Mutating a nanobody against UPF0235 protein DAMO_2978

The target is UPF0235 protein DAMO_2978: MILVRQEGAAASFRVRLQPKASREAIDGEVDGVLRLRVNAPPVEGQANDACLRLLAKTLDLPISRLGIVAGQQARVKTIRVTDASADLLRTALNNLLEHPHD

The starting nanobody, numbered sequentially along its chain: QVQLVESGGGLVQAGGSLRLSCAASGFTLRPLRMGWYRQAPGKQRELVAAITLLRYIKYADFVEGRFTISRGNAKNTVYLQMNSLSVEDTAVYYCATRLQRRDVSEKEYWGQGTQVTVSS

Predicted complex (target, then binder):
Amino acid sequence: MILVRQEGAAASFRVRLQPKASREAIDGEVDGVLRLRVNAPPVEGQANDACLRLLAKTLDLPISRLGIVAGQQARVKTIRVTDASADLLRTALNNLLEHPHD
Amino acid sequence: QVQLVESGGGLVQAGGSLRLSCAASGFTLRPLRMGWYRQAPGKQRELVAAITLLRYIKYADFVEGRFTISRGNAKNTVYLQMNSLSVEDTAVYYCATRLQRRDVSEKEYWGQGTQVTVSS
Repeated sequence: MILVRQEGAAASFRVRLQPKASREAIDGEVDGVLRLRVNAPPVEGQANDACLRLLAKTLDLPISRLGIVAGQQARVKTIRVTDASADLLRTALNNLLEHPHD
Repeated sequence: QVQLVESGGGLVQAGGSLRLSCAASGFTLRPLRMGWYRQAPGKQRELVAAITLLRYIKYADFVEGRFTISRGNAKNTVYLQMNSLSVEDTAVYYCATRLQRRDVSEKEYWGQGTQVTVSS
């Protein structure tokens, strides 16, 4: 289960980013932290941009509602989603951890 | 056993209003996106409106403020309020849902559709 914190009108959660992967994907969860892989090289700005783009696509949100608010130079980053309920964000993130419903 | 059931279609005079409803069942997860698409005879199916779990709303340009999508108190129900209807809005309207998968692929589910006919 991904740990999600309500912060006023926004909600936040943590990711661990693996750059320079062969394909982009949601890798799972460890200790409440979402694991991601992105194609971008391990250059901070490029990996951060790829992280936000992957999250925007998978959460079906405009990228402007997402930001990195901590860990900009680290592999573990804190992501803030503006105008988001923590309960709904937790639900959306846990959907990403499930297999497709076939 | 995923099931989407549309209702609220019918015949209406130009300038009139209709409210479409879609009830989704059989999901073990709440859908990330629910929305309405339409298909007129001889045309491609096109997005009308969508609303995401995190409350992002998108409308097609042709909606021009005339339609409003909303989610109901039941978590897997979506509505489309259609006002100022014109004959160009005549189509079969489909409810659709989308789940996002870990490999960033998508799985879509569709209802049977409900006919909306606007007479001049």

Every structure and outcome here comes from a computer prediction of the interface, and none is measured.

Q: Binder R30 makes a backbone hydrogen bond to target N95, and binder L54 rests against target L59, L61, L88, L89 and A92. What does R30L/L54Q do?

A: The mutant ranks far worse than the start, with no reliable pose. Polar glutamine probably suits that leucine-rich patch poorly, though either mutation could be responsible.

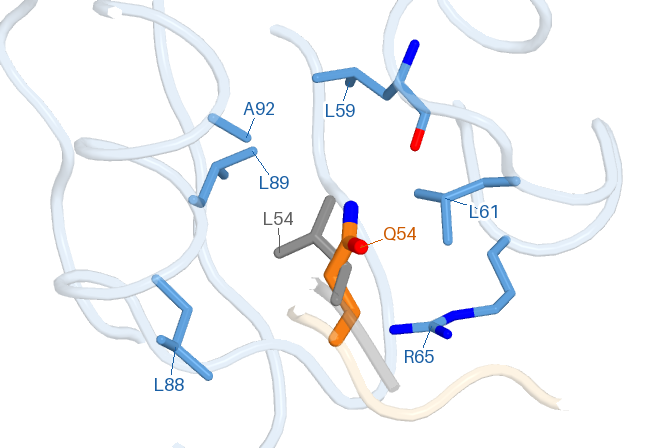
L54Q laid onto the starting pose near target L59, L61, L88 and L89, with the old side chain gray, the new one orange and target residues blue. Dashes in these pictures mark polar contacts in a single prediction; the discussion ignores those that don't recur across predictions.

Q: Binder Y56 lies against target P62. What if it changes along with R30, in R30Y/Y56K?

A: The pair is predicted to be very damaging, and again the binder cannot be placed with confidence. Aromatic rings sit well on proline, so losing tyrosine may matter, but both mutants so far also remove R30.

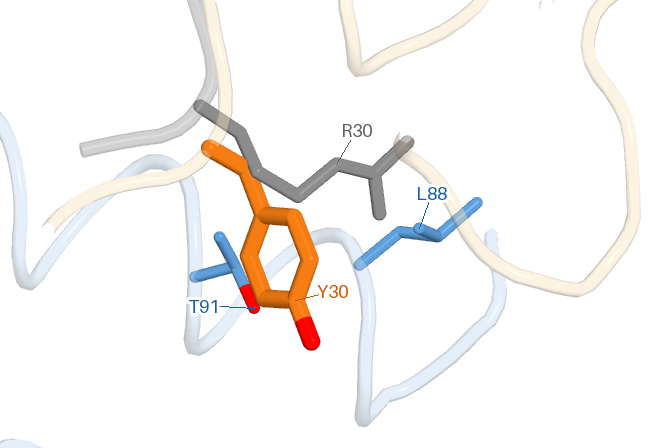
R30Y near target L88 and T91.

Q: Binder L29 touches target N95 and E98, and binder T52 touches target D60. How does L29K/T52N fare?

A: It ranks better and becomes the parent, the design that later mutants build on. K29 hydrogen-bonds to the target backbone at N95, and N52 does so at L59 and D60. These bonds plausibly outweigh a lost salt bridge between binder R101 and target D102.

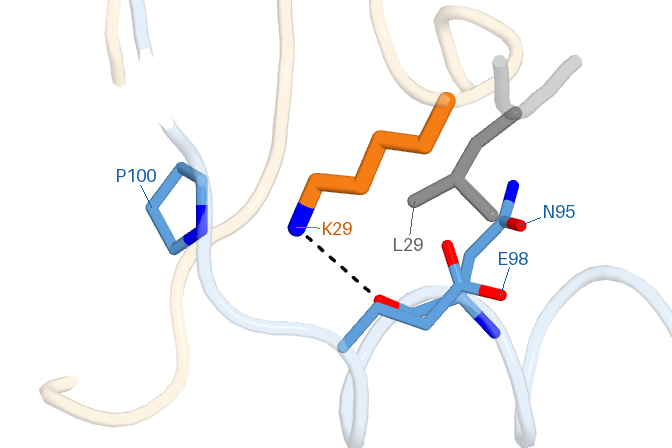
L29K with target N95, E98 and P100.

Q: Binder R55 only grazes target L88, while binder Q100 meets target T58. What comes of R55G/Q100L?

A: It is predicted to be harmless but no gain, so the parent stays. G55 has no lasting contact, and L100 lies against target K57 and T58. Neither original side chain seems essential here.

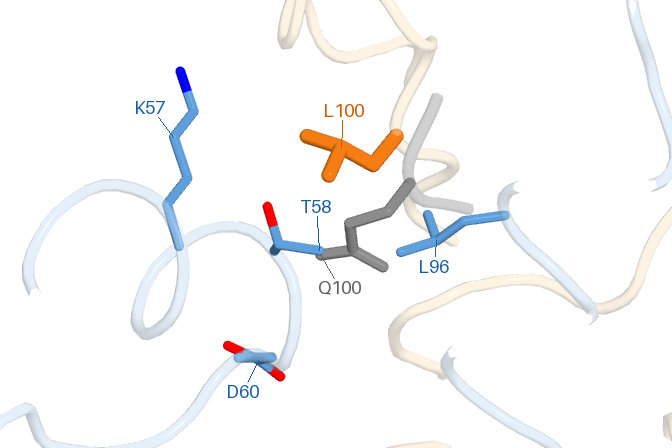
Q100L with target K57, T58, D60 and L96.

Q: Binder L53 sits on target A92, and binder D103 brushes target E24. What about L53N/D103T?

A: The modelled interface improves, and both mutations carry forward. N53 only skims the target, while T103 meets target A25 and hydrogen-bonds to target D102. Removing a negative charge near the target's acidic E24 and D102 may help, although the two mutations' effects are not separated.

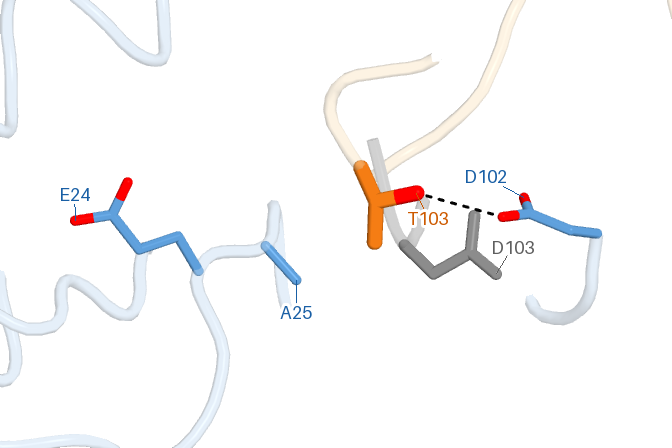
D103T with target E24, A25 and D102.

Q: Binder L32 contacts target L59 and D60, and binder N53 lightly touches target L88 and A92. How does L32K/N53L compare?

A: It ranks about level with the parent and is not kept. K32 stays against target D60 and bonds to the backbone of target K57, while L53 meets target A92 and N95. These contacts may offset the bonds that binder T28 and K29 lose to the target's tail.

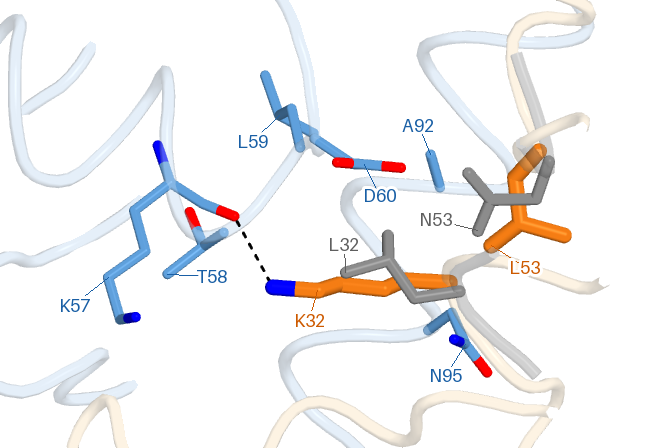
L32K/N53L with target K57, L59, D60, A92 and N95.

Q: Binder K29 touches target H99, bonds to the target backbone at H101 and forms a salt bridge with target D102. Binder E108 has no stable contact. What does K29F/E108D do?

A: Predicted to be advantageous, this mutant becomes the parent. F29 rests on target H99, and binder R102 gains contact with target H101. Since D108 also stays clear of the target, an aromatic ring against histidine is the likelier explanation, though it is not tested alone.

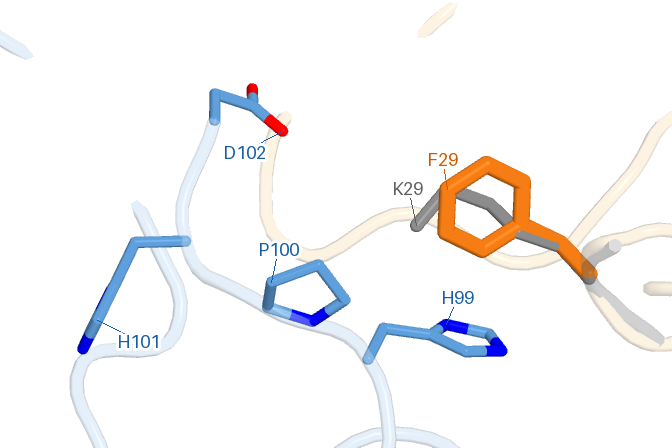
K29F with target H99, P100, H101 and D102.

Q: Binder N52 hydrogen-bonds to target D60 and to the target backbone at L59 and D60, while neighbouring N53 makes only glancing contacts. What follows from N52F/N53D?

A: The mutant ranks far worse, and no dependable pose emerges. Phenylalanine's side chain cannot make those bonds, and aspartate may repel target D60.

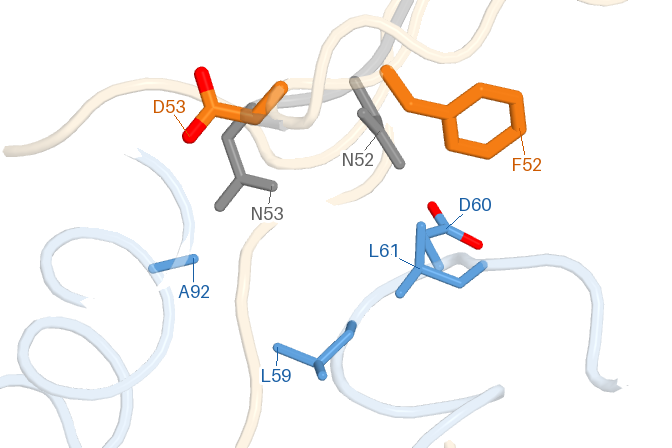
N52F/N53D near target L59, D60, L61 and A92.

Q: Binder R33 forms a salt bridge with target D60, and binder L32 covers target L59 and D60. What happens with L32V/R33N?

A: The modelled interface deteriorates sharply. V32 reaches only target D60, and N33 offers that residue a hydrogen bond in place of the salt bridge. Shorter reach and lost charge may both contribute.

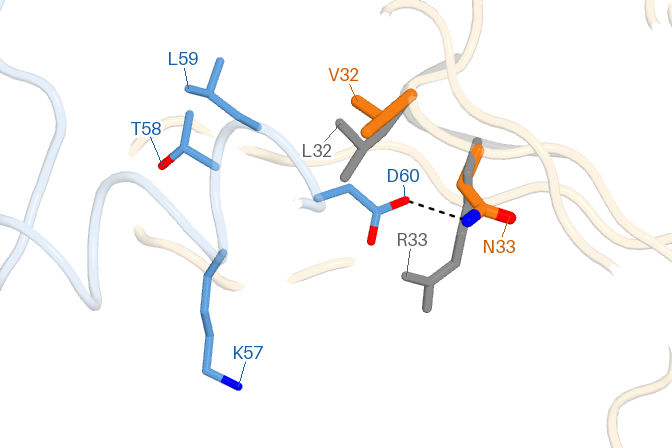
L32V/R33N with target K57, T58, L59 and D60.

Q: Binder F29 leans on target H99, and binder N53 skims target L59, L88 and A92. How does F29K/N53L rank?

A: It ranks far worse. K29 keeps the H99 contact and bonds to the target backbone at H101, while L53 meets target A92. These contacts do not explain the drop.

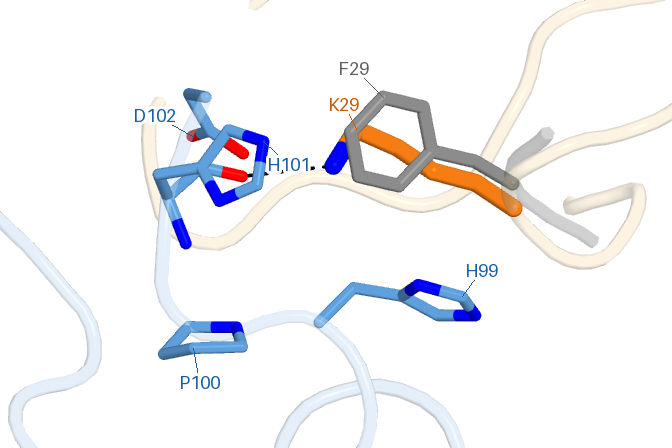
F29K with target H99, P100, H101 and D102.

Q: Binder N52 bonds to target L59 and D60, and binder T103 engages target A25 and D102. What is the effect of N52T/T103D?

A: It is predicted to be very harmful, and the pose shifts. T52 touches target D60 without hydrogen bonds, and D103 hardly reaches target E24 and A25. Losing polar anchors at two sites is a likely cause.

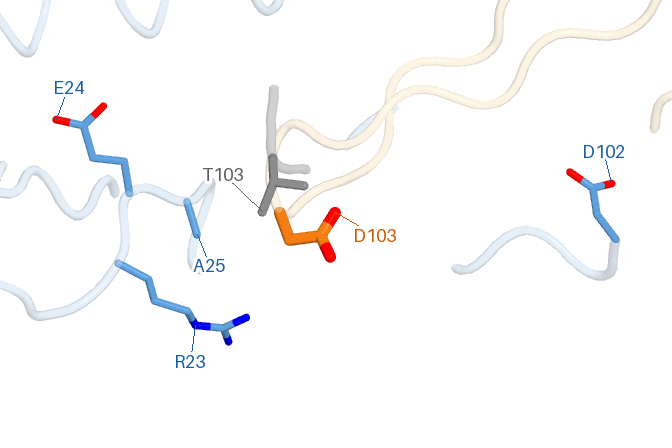
T103D with target R23, E24, A25 and D102.

Q: Binder R102 pairs backbone to backbone with target I26, lies along target L96, L97, P100 and H101, and bonds to the target backbone at L97 and H99. Binder R33 pairs with target D60. What does R33H/R102Y do?

A: The modelled interface deteriorates greatly. Y102 retains only target L96, and H33 makes a hydrogen bond to target D60 but no salt bridge. The rings apparently cannot replace arginine's mix of reach, charge and hydrogen-bond donors at one or both sites.

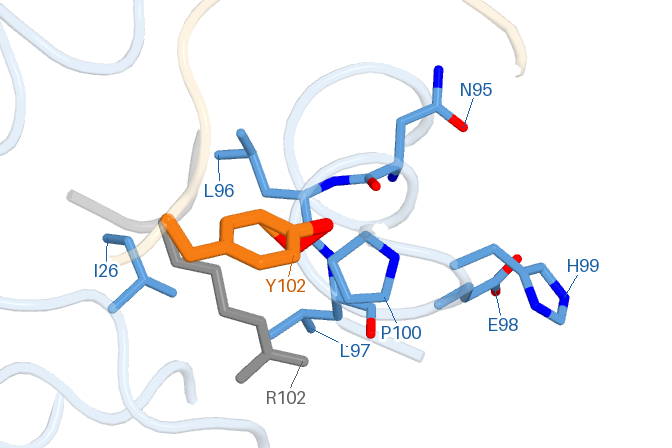
R102Y with target I26, L96, L97, H99 and P100.

Q: Binder L54 nestles among target L59, L61, L88 and L89, and binder T103 bonds to target D102. How does L54I/T103D fare?

A: This mutant ranks far worse. I54 loses target L59, and D103 again lacks threonine's hydrogen bond. Isoleucine branches closer to the backbone and may fit less well, but the aspartate could account for the result too.

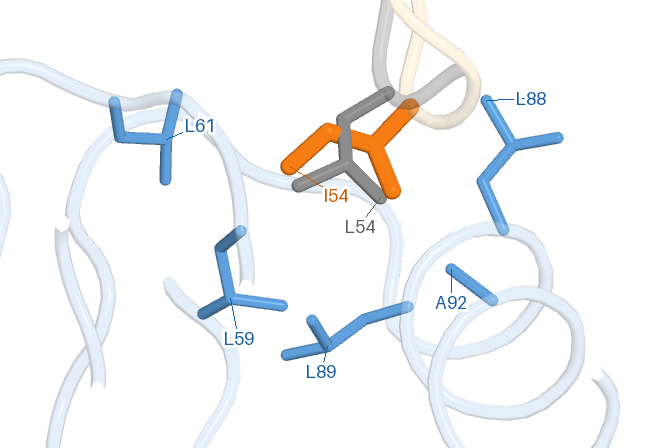
L54I with target L59, L61, L88, L89 and A92.

Q: Binder Q100 bonds to the target backbone at A92, as binder N52 does at L59 and D60. What about N52S/Q100I?

A: The pair is predicted to be highly damaging. I100 meets target K57 and T58 and makes a backbone bond to target H99, while S52 merely touches target D60. Leucine at binder position 100 is tolerated in an earlier parent, so suspicion falls mainly on the lost asparagine bonds.

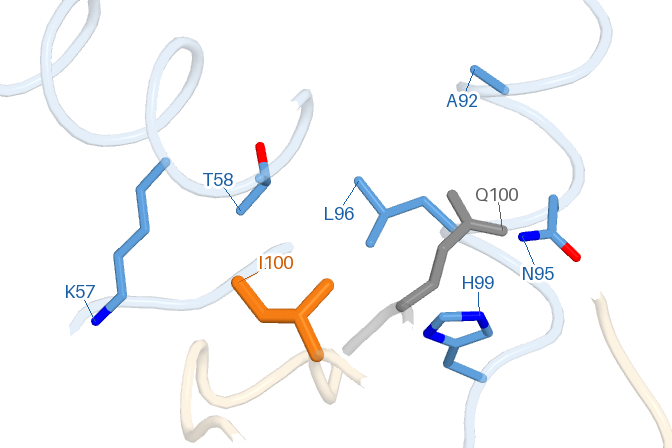
Q100I with target K57, T58, A92 and H99.

Q: Binder L32 spans target L59 and D60, whereas binder R101 just brushes target T58 and L96. What does L32V/R101K bring?

A: The modelled interface deteriorates markedly. V32 misses target L59, K101 grazes target L96, and binder T103 loses target A25 and D102. Valine may be too short, since the longer lysine is tolerated at position 32 in an earlier parent, but R101K could share the blame.

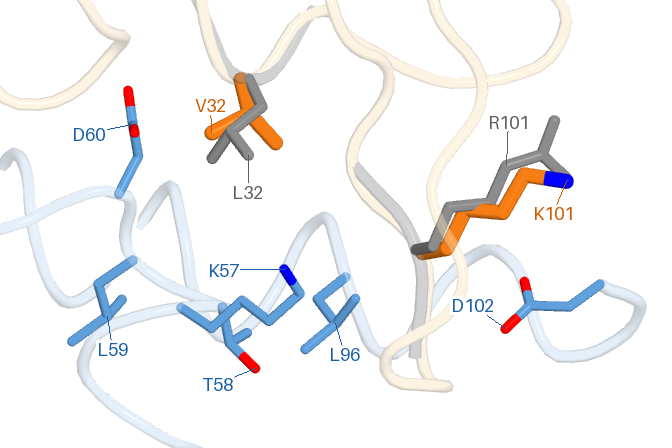
L32V/R101K with target T58, L59, D60, L96 and D102.

Q: Binder N53 sits at the edge of the target's leucine patch, and binder L54 sits within it. How does N53L/L54I compare?

A: It ranks far worse than the parent. L53 meets target A92 and N95, while I54 touches target L59, L61 and A92 but loses target L88 and L89. Both isoleucine mutants give up part of the patch, which suggests that shape matters as well as hydrophobicity.

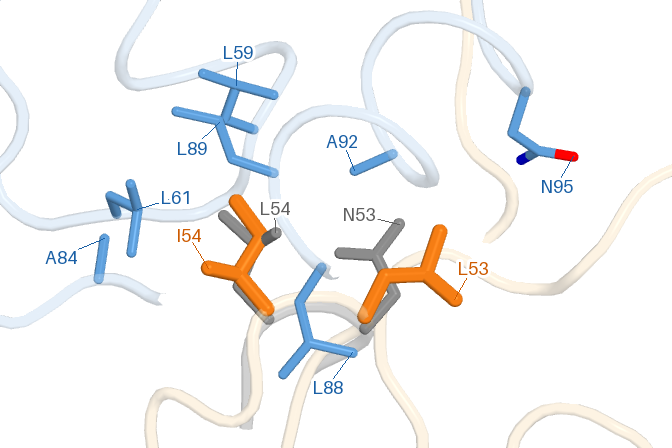
N53L/L54I with target L59, L61, L88, L89, A92 and N95.

The best design carries L29F/T52N/L53N/D103T/E108D and ranks far better than the start, with a confidently predicted interface: QVQLVESGGGLVQAGGSLRLSCAASGFTFRPLRMGWYRQAPGKQRELVAAINNLRYIKYADFVEGRFTISRGNAKNTVYLQMNSLSVEDTAVYYCATRLQRRTVSEKDYWGQGTQVTVSS

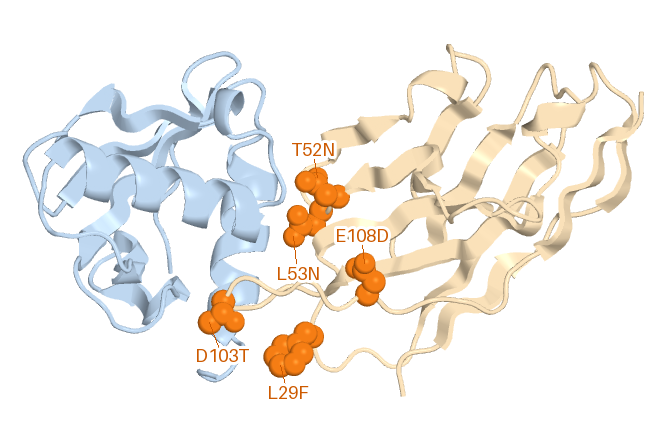
The final complex, with the target pale blue, the binder pale orange and side chains that differ from the start as orange spheres.

The predictions favor a binder that surrounds target D60, with arginine at binder position 33 for a salt bridge, asparagine at 52 for hydrogen bonds and a side chain with leucine's reach at 32. Beside these, they favor binder L54 in the patch formed by target L59, L61, L88 and L89, and binder Y56 against target L61 and P62. Toward the target's tail, they favor an aromatic binder F29 on target H99, binder R30 on target N95, binder R102 linking target I26 to that tail, and a small, neutral binder T103 near target A25 and D102.

The changes to avoid, each seen only alongside another mutation, are glutamine or isoleucine at binder position 54, valine at 32, aspartate at 53 or 103, and the loss of binder R30, R33, N52, Y56 or R102.